Biochemist: The target is the tRNA (guanosine(18)-2'-O)-methyltransferase TrmH from Enterobacteriaceae.

Target sequence: GKVKTHRTIGDAVAHLKGQGMQILATHLSDNAVDFREIDYTRPTCILMGQEKTGITQEALALADRDIIIPMIGMVQSLNVSVASALILYEAQRQRQNAGMYLRENSMLPEAEQQRLLFEGGYPVLAKVAKRKGLPYPHVNQQGEIEADADWWATMQAAG

Starting minibinder: PPPLFAVRFDGYVVVLPSREDVEELKRILGVELEVREIRDLSEIPEEFAKDGDLLIIFRSRSR

Folding the sequences together gives this model.
């Protein structure tokens, strides 16, 4: 095939759209959808911003759809590696369920997904939980910690 | 501008803004990653895109 130089994000996205890729942006908006609602058995390109600065208006204008990771989409953002892993694992899960692999691939079991969500969304609590030997609590679909009173009492104790 | 890193595995491509991010992703996924340092999206190998799925991650302040 012919080699095409893509000097801007706009040129690259236009090329990918021309090849049939859906273009998504991670961005909290009124129209954003849960990242798990996307059909990743289709060719997909995801544009992400840096953790603190977000995605540029140029990149947002290029996307077909905004997506979020709603379990941690409140006031905290994930680093790009954690967000990438969660999205890639969901895409792999969908492709496995659709029979697109010769054998089952399980890269990130639910327990490890929960570990990444808690550590990424509540890094201070995660550090204290490790120090005190507390198990990580479940992070629900709204991004909230589900822990009992004993866990909170230990977490909040001095020392 | 600082370089980007195109990472390929299992039919997926991820563009990360730093070597540190690549090492963290490798640690999370627990697999070998094919990595290419690139200056911009034009340097992503064409064969990466031909594997079906393309996942691109940009730093919001770079082109």
């Amino acid at each position: 095939g012919k080699v095409k130089t893509h000097r801007t994000i706009g040129d690259a996205v236009a090329h990918l759209k021309g090849q049939g890729m859906q273009i998504l942006a991670t961005h909290l908006s009124d129209n954003a959808v849960d990242f798990r609602e996307i059909d990743y058995t289709r060719p997909t390109c995801i544009l992400m911003g840096q953790e603190k600065t977000g995605i540029t208006q140029e990149a947002l204008a290029l996307a077909d759809r905004d997506i979020i990771i709603p379990m941690i989409g409140m006031v905290q953002s994930l680093n790009v590696s954690v967000a990438s892993a969660l999205i890639l694992y969901e895409a792999q899960r969908q492709r496995q369920n659709a029979g697109m692999y010769l054998r089952e691939n399980s890269m990130l079991p639910e327990a490890e997904q929960q570990r990444l969500l808690f550590e990424g969304g509540y890094p201070v609590l995660a550090k204290v939980a490790k120090r005190k030997g507390l198990p990580y609590p479940h992070v629900n679909q709204q991004g909230e910690i589900e822990a009992d009173a004993d866990w909170w009492a230990t977490m909040q104790a001095a020392g | 501008p600082p370089p980007l890193f195109a990472v390929r595995f299992d039919g997926y491509v991820v563009v990360l803004p730093s070597r540190e991010d690549v090492e963290e992703l490798k640690r999370i996924l627990g697999v070998e990653l094919e990595v290419r340092e690139i200056r911009d999206l034009s340097e992503i190998p064409e064969e990466f895109a031909k594997d079906g799925d393309l996942l691109i991650i940009f730093r919001s302040r770079s082109r």

Structural biologist: Every structure and binding outcome here is computed, with no affinity measurement behind it.

Biochemist: Should I prioritize I56A?

Structural biologist: No, predicted binding falls. Ile56, in the binder's fourth strand, grazes target Ile46 and Met48. Alanine leaves no reliable placement for the binder, so that hydrophobic bulk may matter.

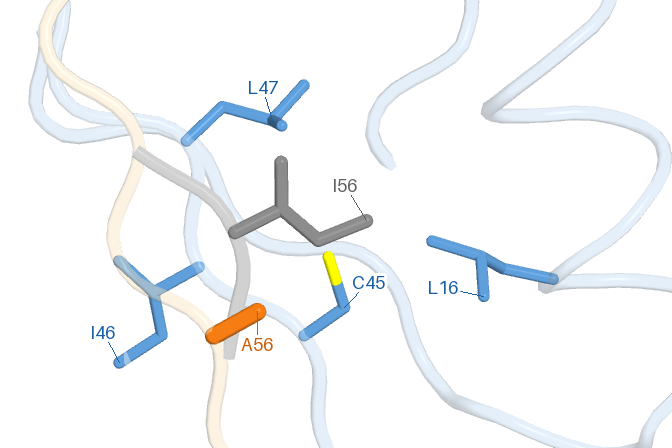
I56A near target Cys45, Ile46 and Leu47, with the old side chain gray, the new orange and the target blue. In every panel, a dashed line is a polar contact in that particular model; only those that persist from model to model count as bonds in the text.

Biochemist: Would binding suffer with L29F and A49P?

Structural biologist: Yes, it is predicted to. Leu29, in the binder's first helix, rests against target Met107, while Ala49, in a loop, brushes target Gln19 and Met21. The variant's placement is uncertain, and either edit could be responsible.

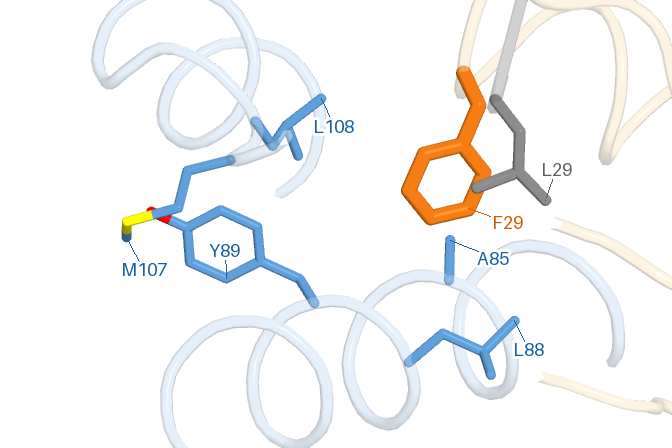
L29F near target Ala85, Tyr89 and Met107.

Biochemist: Up, down or flat for L29P with I57T?

Structural biologist: Down, by prediction, again without a trustworthy pose. Proline could distort the helix that meets target Met107. Threonine makes the fourth strand less hydrophobic where it skims target Ile46 and Met48.

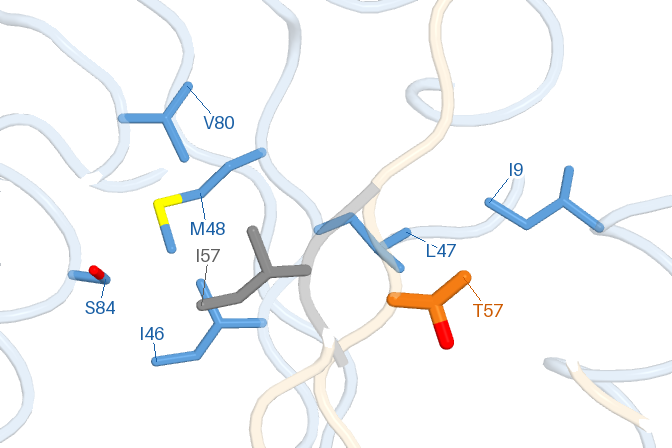
I57T near target Ile46, Leu47 and Met48.

Biochemist: Does binding drop with L54I and L55M?

Structural biologist: No, predicted binding climbs sharply, and this becomes the parent sequence. Both edits lie in the fourth strand. Met55 keeps leucine's light contact with target Thr44, Cys45 and Ile46, while Ile54 retains only Thr44. Elsewhere, binder Glu24 gains a hydrogen bond to target Asn79. Isoleucine generally suits strands, but these contacts hardly explain so large a gain.

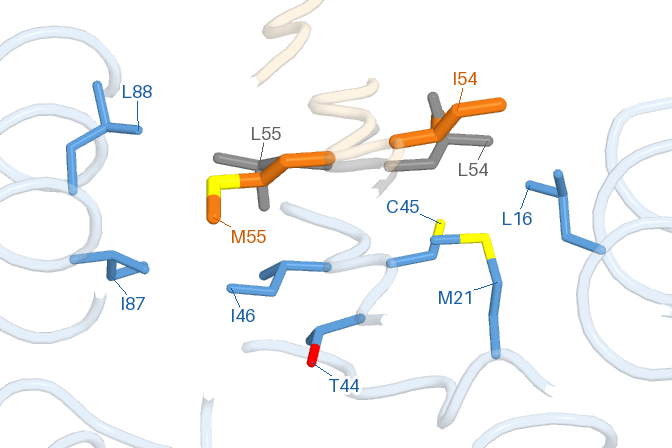
L54I and L55M near target Thr44, Cys45 and Ile46.

Biochemist: What consequence do L29H and I57L have?

Structural biologist: Modelled binding weakens, and the binder sits differently. In the parent sequence, Leu29 lies against target Ala85 and Tyr89; the more polar histidine only grazes Thr5. Binder residue 57 moves from target Ile46 and Met48 to Cys45. The rearrangement obscures each edit's part.

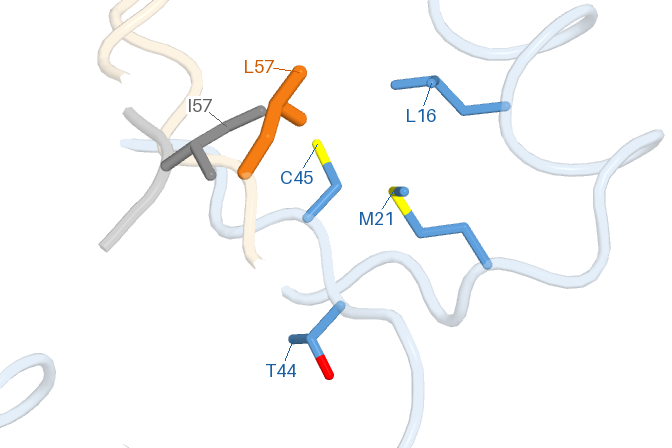
I57L near target Met21, Thr44 and Cys45, with the old binder laid onto the new pose.

Biochemist: Can you summarise Y12V with M55K?

Structural biologist: Greatly reduced binding is predicted. In the binder's second strand, Val12 still meets target Leu88 but cannot make tyrosine's hydrogen bond to Tyr101. Lys55 gains packing against target Leu16, Met21 and Cys45, and backbone bonds to Thr44 and Ile46, though a charge may suit those nonpolar side chains poorly. Binder Leu16 also loses target Val80.

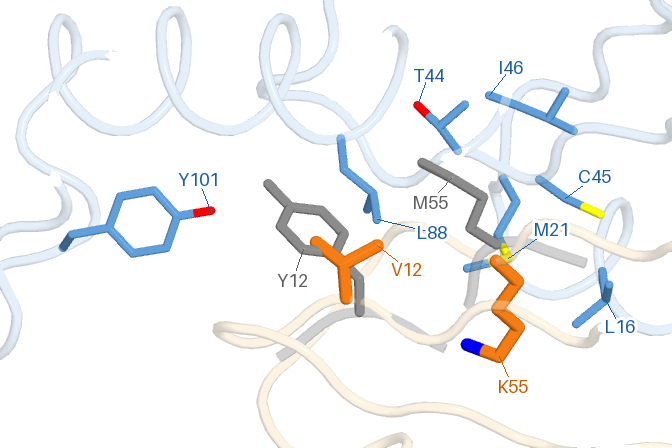
M55K and Y12V near target Met21, Cys45, Leu88 and Tyr101.

Biochemist: Are L16K and P17S worth prioritizing?

Structural biologist: No, predicted binding falls steeply, with no dependable pose. Binder Leu16, in the second strand, and Pro17, in the following loop, both cover target Val80. Charged and polar replacements probably make a poor cover for valine.

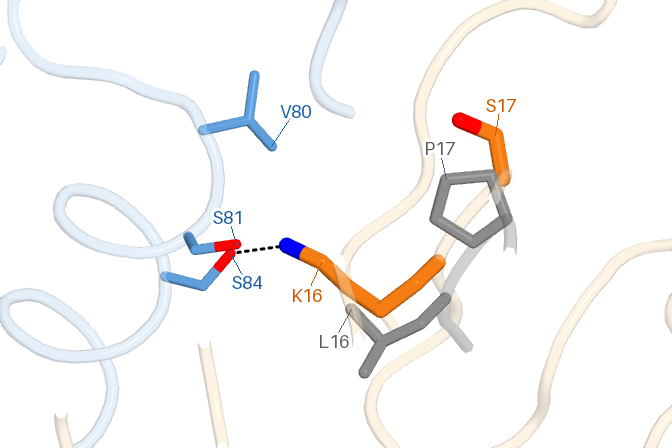
L16K and P17S near target Val80, Ser81 and Ser84.

Biochemist: Would binding suffer with Y12E?

Structural biologist: Yes, severely, according to the prediction. Glu12 keeps target Leu88 and trades the Tyr101 hydrogen bond for a salt bridge with Arg95. Binder Asp53 gains packing against that arginine, but binder Asp10 loses its salt bridge to target Arg103. The new charge pair apparently cannot replace an aromatic ring beside leucine.

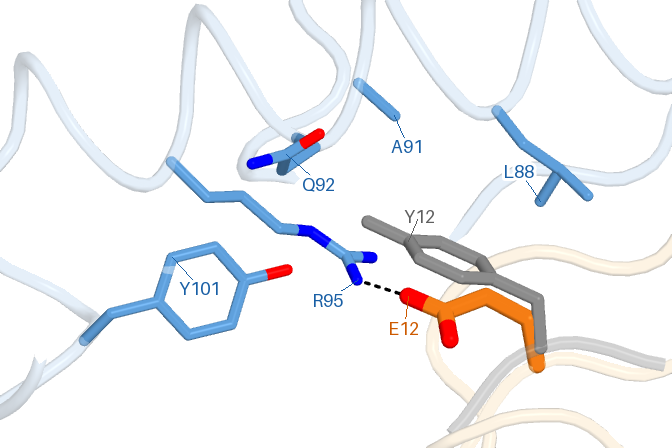
Y12E near target Leu88, Arg95 and Tyr101.

Biochemist: Up, down or flat for L16V?

Structural biologist: Far down, as computed. Valine is still hydrophobic but seems too short to reach target Val80. Binder Pro17 loses Val80 too, while binder Glu24 and Leu25 lose target Asn79 and Ala85, respectively. Leucine's length probably helps seat this whole patch.

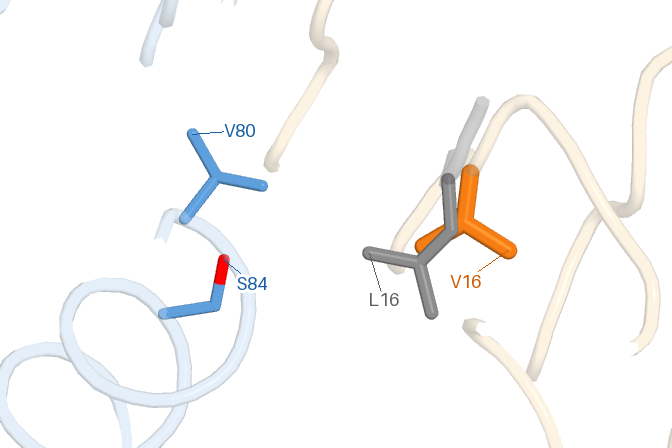
L16V near target Val80 and Ser84.

Biochemist: Does binding drop with D53K?

Structural biologist: Yes, it is expected to drop. Asp53, in the loop before the fourth strand, touches target Pro43 and forms a salt bridge with Arg95. Lysine contacts both and adds a backbone bond to Thr44, but swapping attraction for like charges probably costs more.

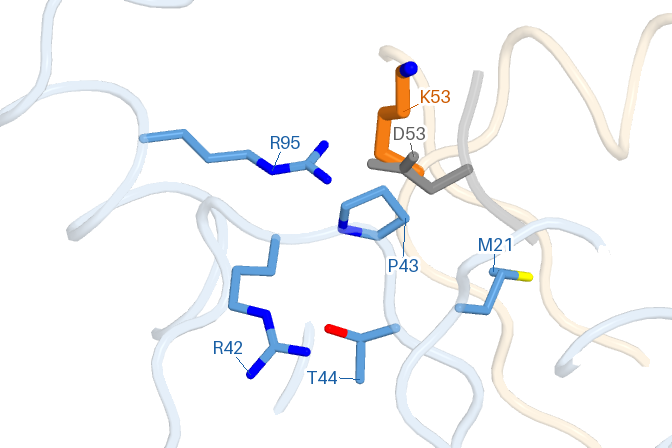
D53K near target Pro43, Thr44 and Arg95.

Biochemist: What follows from M55F with I57T?

Structural biologist: Predicted binding becomes much weaker. Phe55 meets target Met21 and Cys45, Thr57 meets Leu47, and their backbones bond to Thr44, Ile46 and Met48. That looks favorable and doesn't explain the fall. Elsewhere, though, binder Asp10 loses target Arg103, and binder Ile28 loses its backbone bond to target Tyr89.

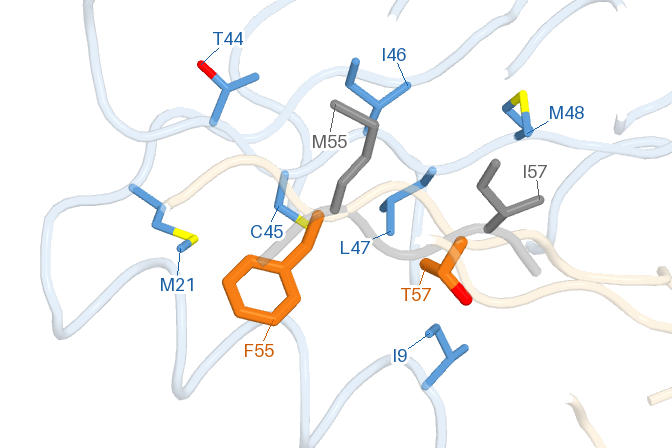
M55F and I57T near target Met21, Cys45, Ile46 and Leu47.

Biochemist: How would you summarise L29M?

Structural biologist: Reduced binding, in the model. Met29 keeps target Tyr89 and gains a backbone bond to it, as binder Ile28 loses its own. Contact with target Ala85 disappears, so leucine's branched shape may fit this helix surface better.

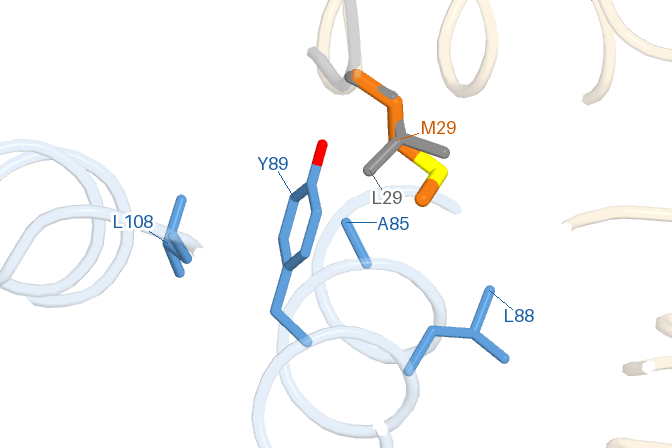
L29M near target Ala85, Leu88 and Tyr89.

Biochemist: Should I prioritize F58L with S60N?

Structural biologist: No, predicted binding falls a long way. In the fourth strand, Phe58 brushes target Met48 and Gly49; just beyond, Ser60 brushes target Thr53, Gly54 and Ile55. Neither replacement holds a contact. The binder shifts, and its Asp10 loses target Arg103 while its Leu16 and Pro17 lose Val80.

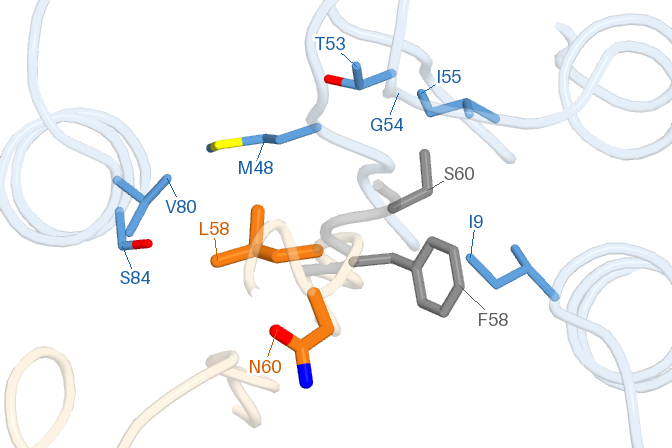
F58L and S60N near target Met48, Gly54, Ile55 and Val80.

Biochemist: Would binding suffer with G52V?

Structural biologist: No, it is predicted to improve, making this the parent sequence. Gly52, in the loop before the fourth strand, has no lasting target contact, and valine merely grazes target Met21. However, binder Asp53 gains packing against target Arg95, and binder Ile54 against Leu88 and Ala91. Valine may restrain the loop and help its neighbors settle.

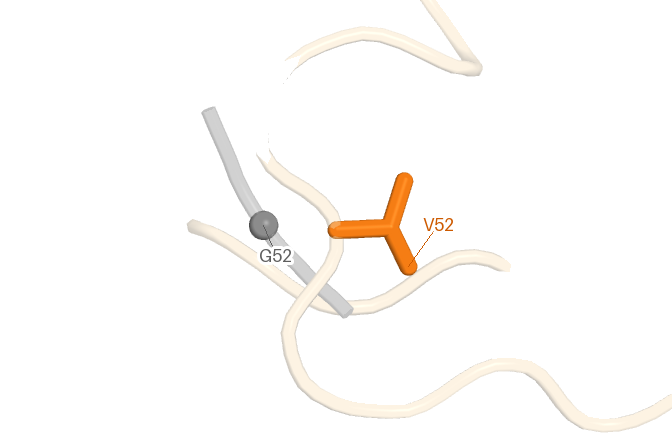
G52V, with no target residue close enough to be drawn.

Biochemist: Up, down or flat for D10E?

Structural biologist: About flat, by prediction, so the parent sequence stays. This binder loop residue gives up its salt bridge to target Arg103 and only brushes Tyr101. That bridge therefore seems dispensable, and is a doubtful explanation for the earlier declines.

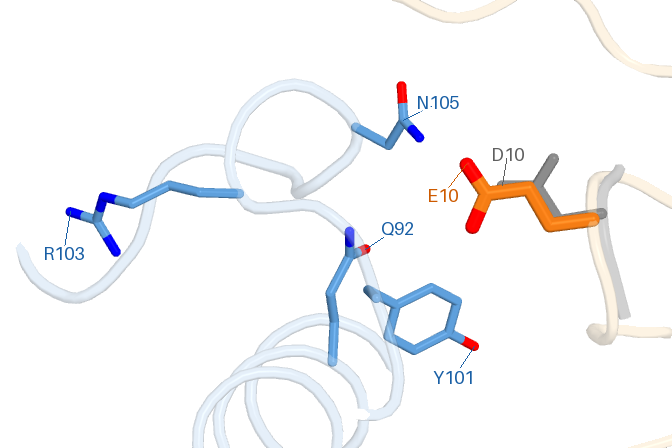
D10E near target Tyr101 and Arg103.

Biochemist: Does binding drop with L25M?

Structural biologist: Yes, modelled binding drops. Leu25, in the first helix, spans target Ser81 and Ala85. Methionine keeps only Ser81, and binder Leu29 loses Ala85 as well. As at position 29, a flexible, unbranched chain seems to cover that small alanine less well.

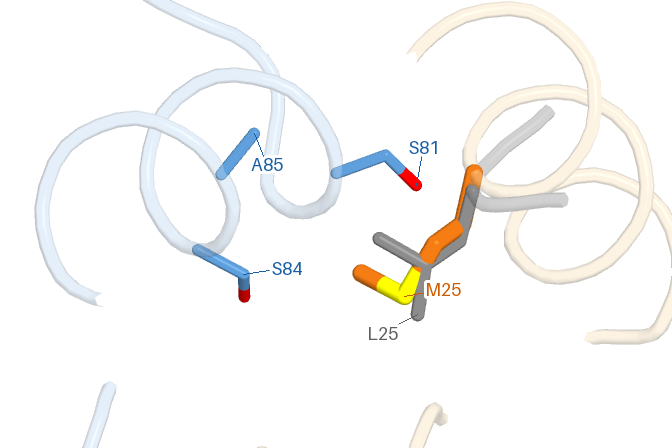
L25M near target Ser81, Ser84 and Ala85.

Biochemist: What consequence do F58Y and R59L have?

Structural biologist: Predicted binding strengthens, and both fourth-strand edits enter the parent sequence. Tyr58 keeps target Val80 and trades Met48 for the polar Gln50, which may suit its hydroxyl. Leu59 retains arginine's contact with target Ile9 and backbone bond to Met48, and adds Ile55. Leucine plausibly suits those isoleucines better, but this step cannot separate the edits.

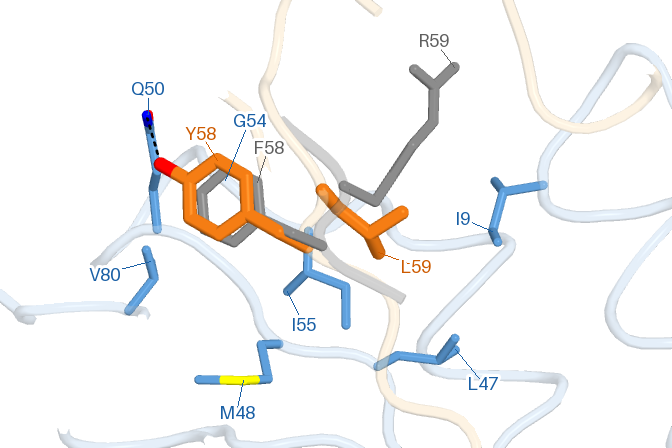
R59L and F58Y near target Ile9, Gln50, Ile55 and Val80.

Biochemist: And the summary for Y12E with V13I?

Structural biologist: Reduced binding is predicted. Glu12 again keeps target Leu88 and pairs with Arg95; its second-strand neighbor, residue 13, has no persistent target contact either way. Binder Ile54 loses Leu88, and binder Leu29 trades target Ala85 for Tyr89. Tyr12 has no Tyr101 bond in this parent sequence, which suggests its ring matters in itself.

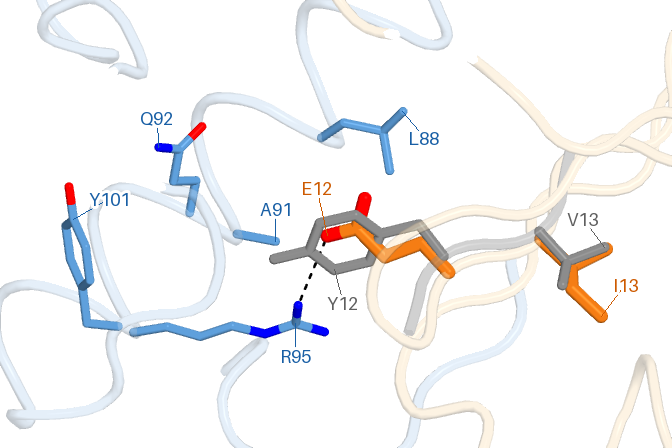
Y12E and V13I near target Leu88, Ala91 and Arg95.

Biochemist: Which design comes out best?

Structural biologist: The one carrying G52V, L54I, L55M, F58Y and R59L. It is predicted to bind far better than the start, with a confidently modelled interface.

Final minibinder: PPPLFAVRFDGYVVVLPSREDVEELKRILGVELEVREIRDLSEIPEEFAKDVDIMIIYLSRSR

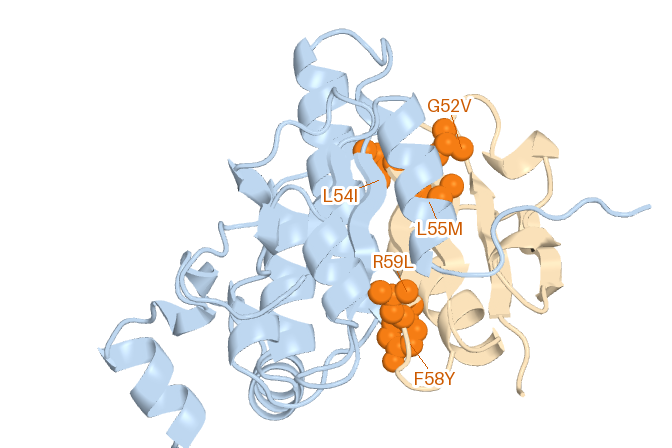
The whole final complex, with the target pale blue, the binder pale orange and side chains that differ from the start as orange spheres.

Biochemist: What does this target want from a binder?

Structural biologist: The predictions favor a hydrophobic strand paired with the target's own, joining the binder backbone at 53, 55, 57 and 59 to target Thr44, Ile46 and Met48. Binder Met55, Ile57 and Leu59 cover target Leu16, Cys45, Leu47, Ile9 and Ile55, while binder Ile54 and Ile56 reach target Leu88. They also favor valine over glycine at 52, an acidic residue at 53 for target Arg95, and probably an aromatic at 58.

Along the target helix, they favor binder Leu16 and Pro17 over Val80, leucines at 25 and 29 over Ala85, and Tyr12 against Leu88. Position 10 tolerates either acidic residue.

They argue against shortening binder Leu16 or Ile56, methionine at 25 or 29, glutamate at 12 and lysine at 53. Polar replacements at 16, 55 and 57 also fare poorly, though only alongside other edits. A new salt bridge or backbone bond is no assurance of better predicted binding, especially when existing packing is lost.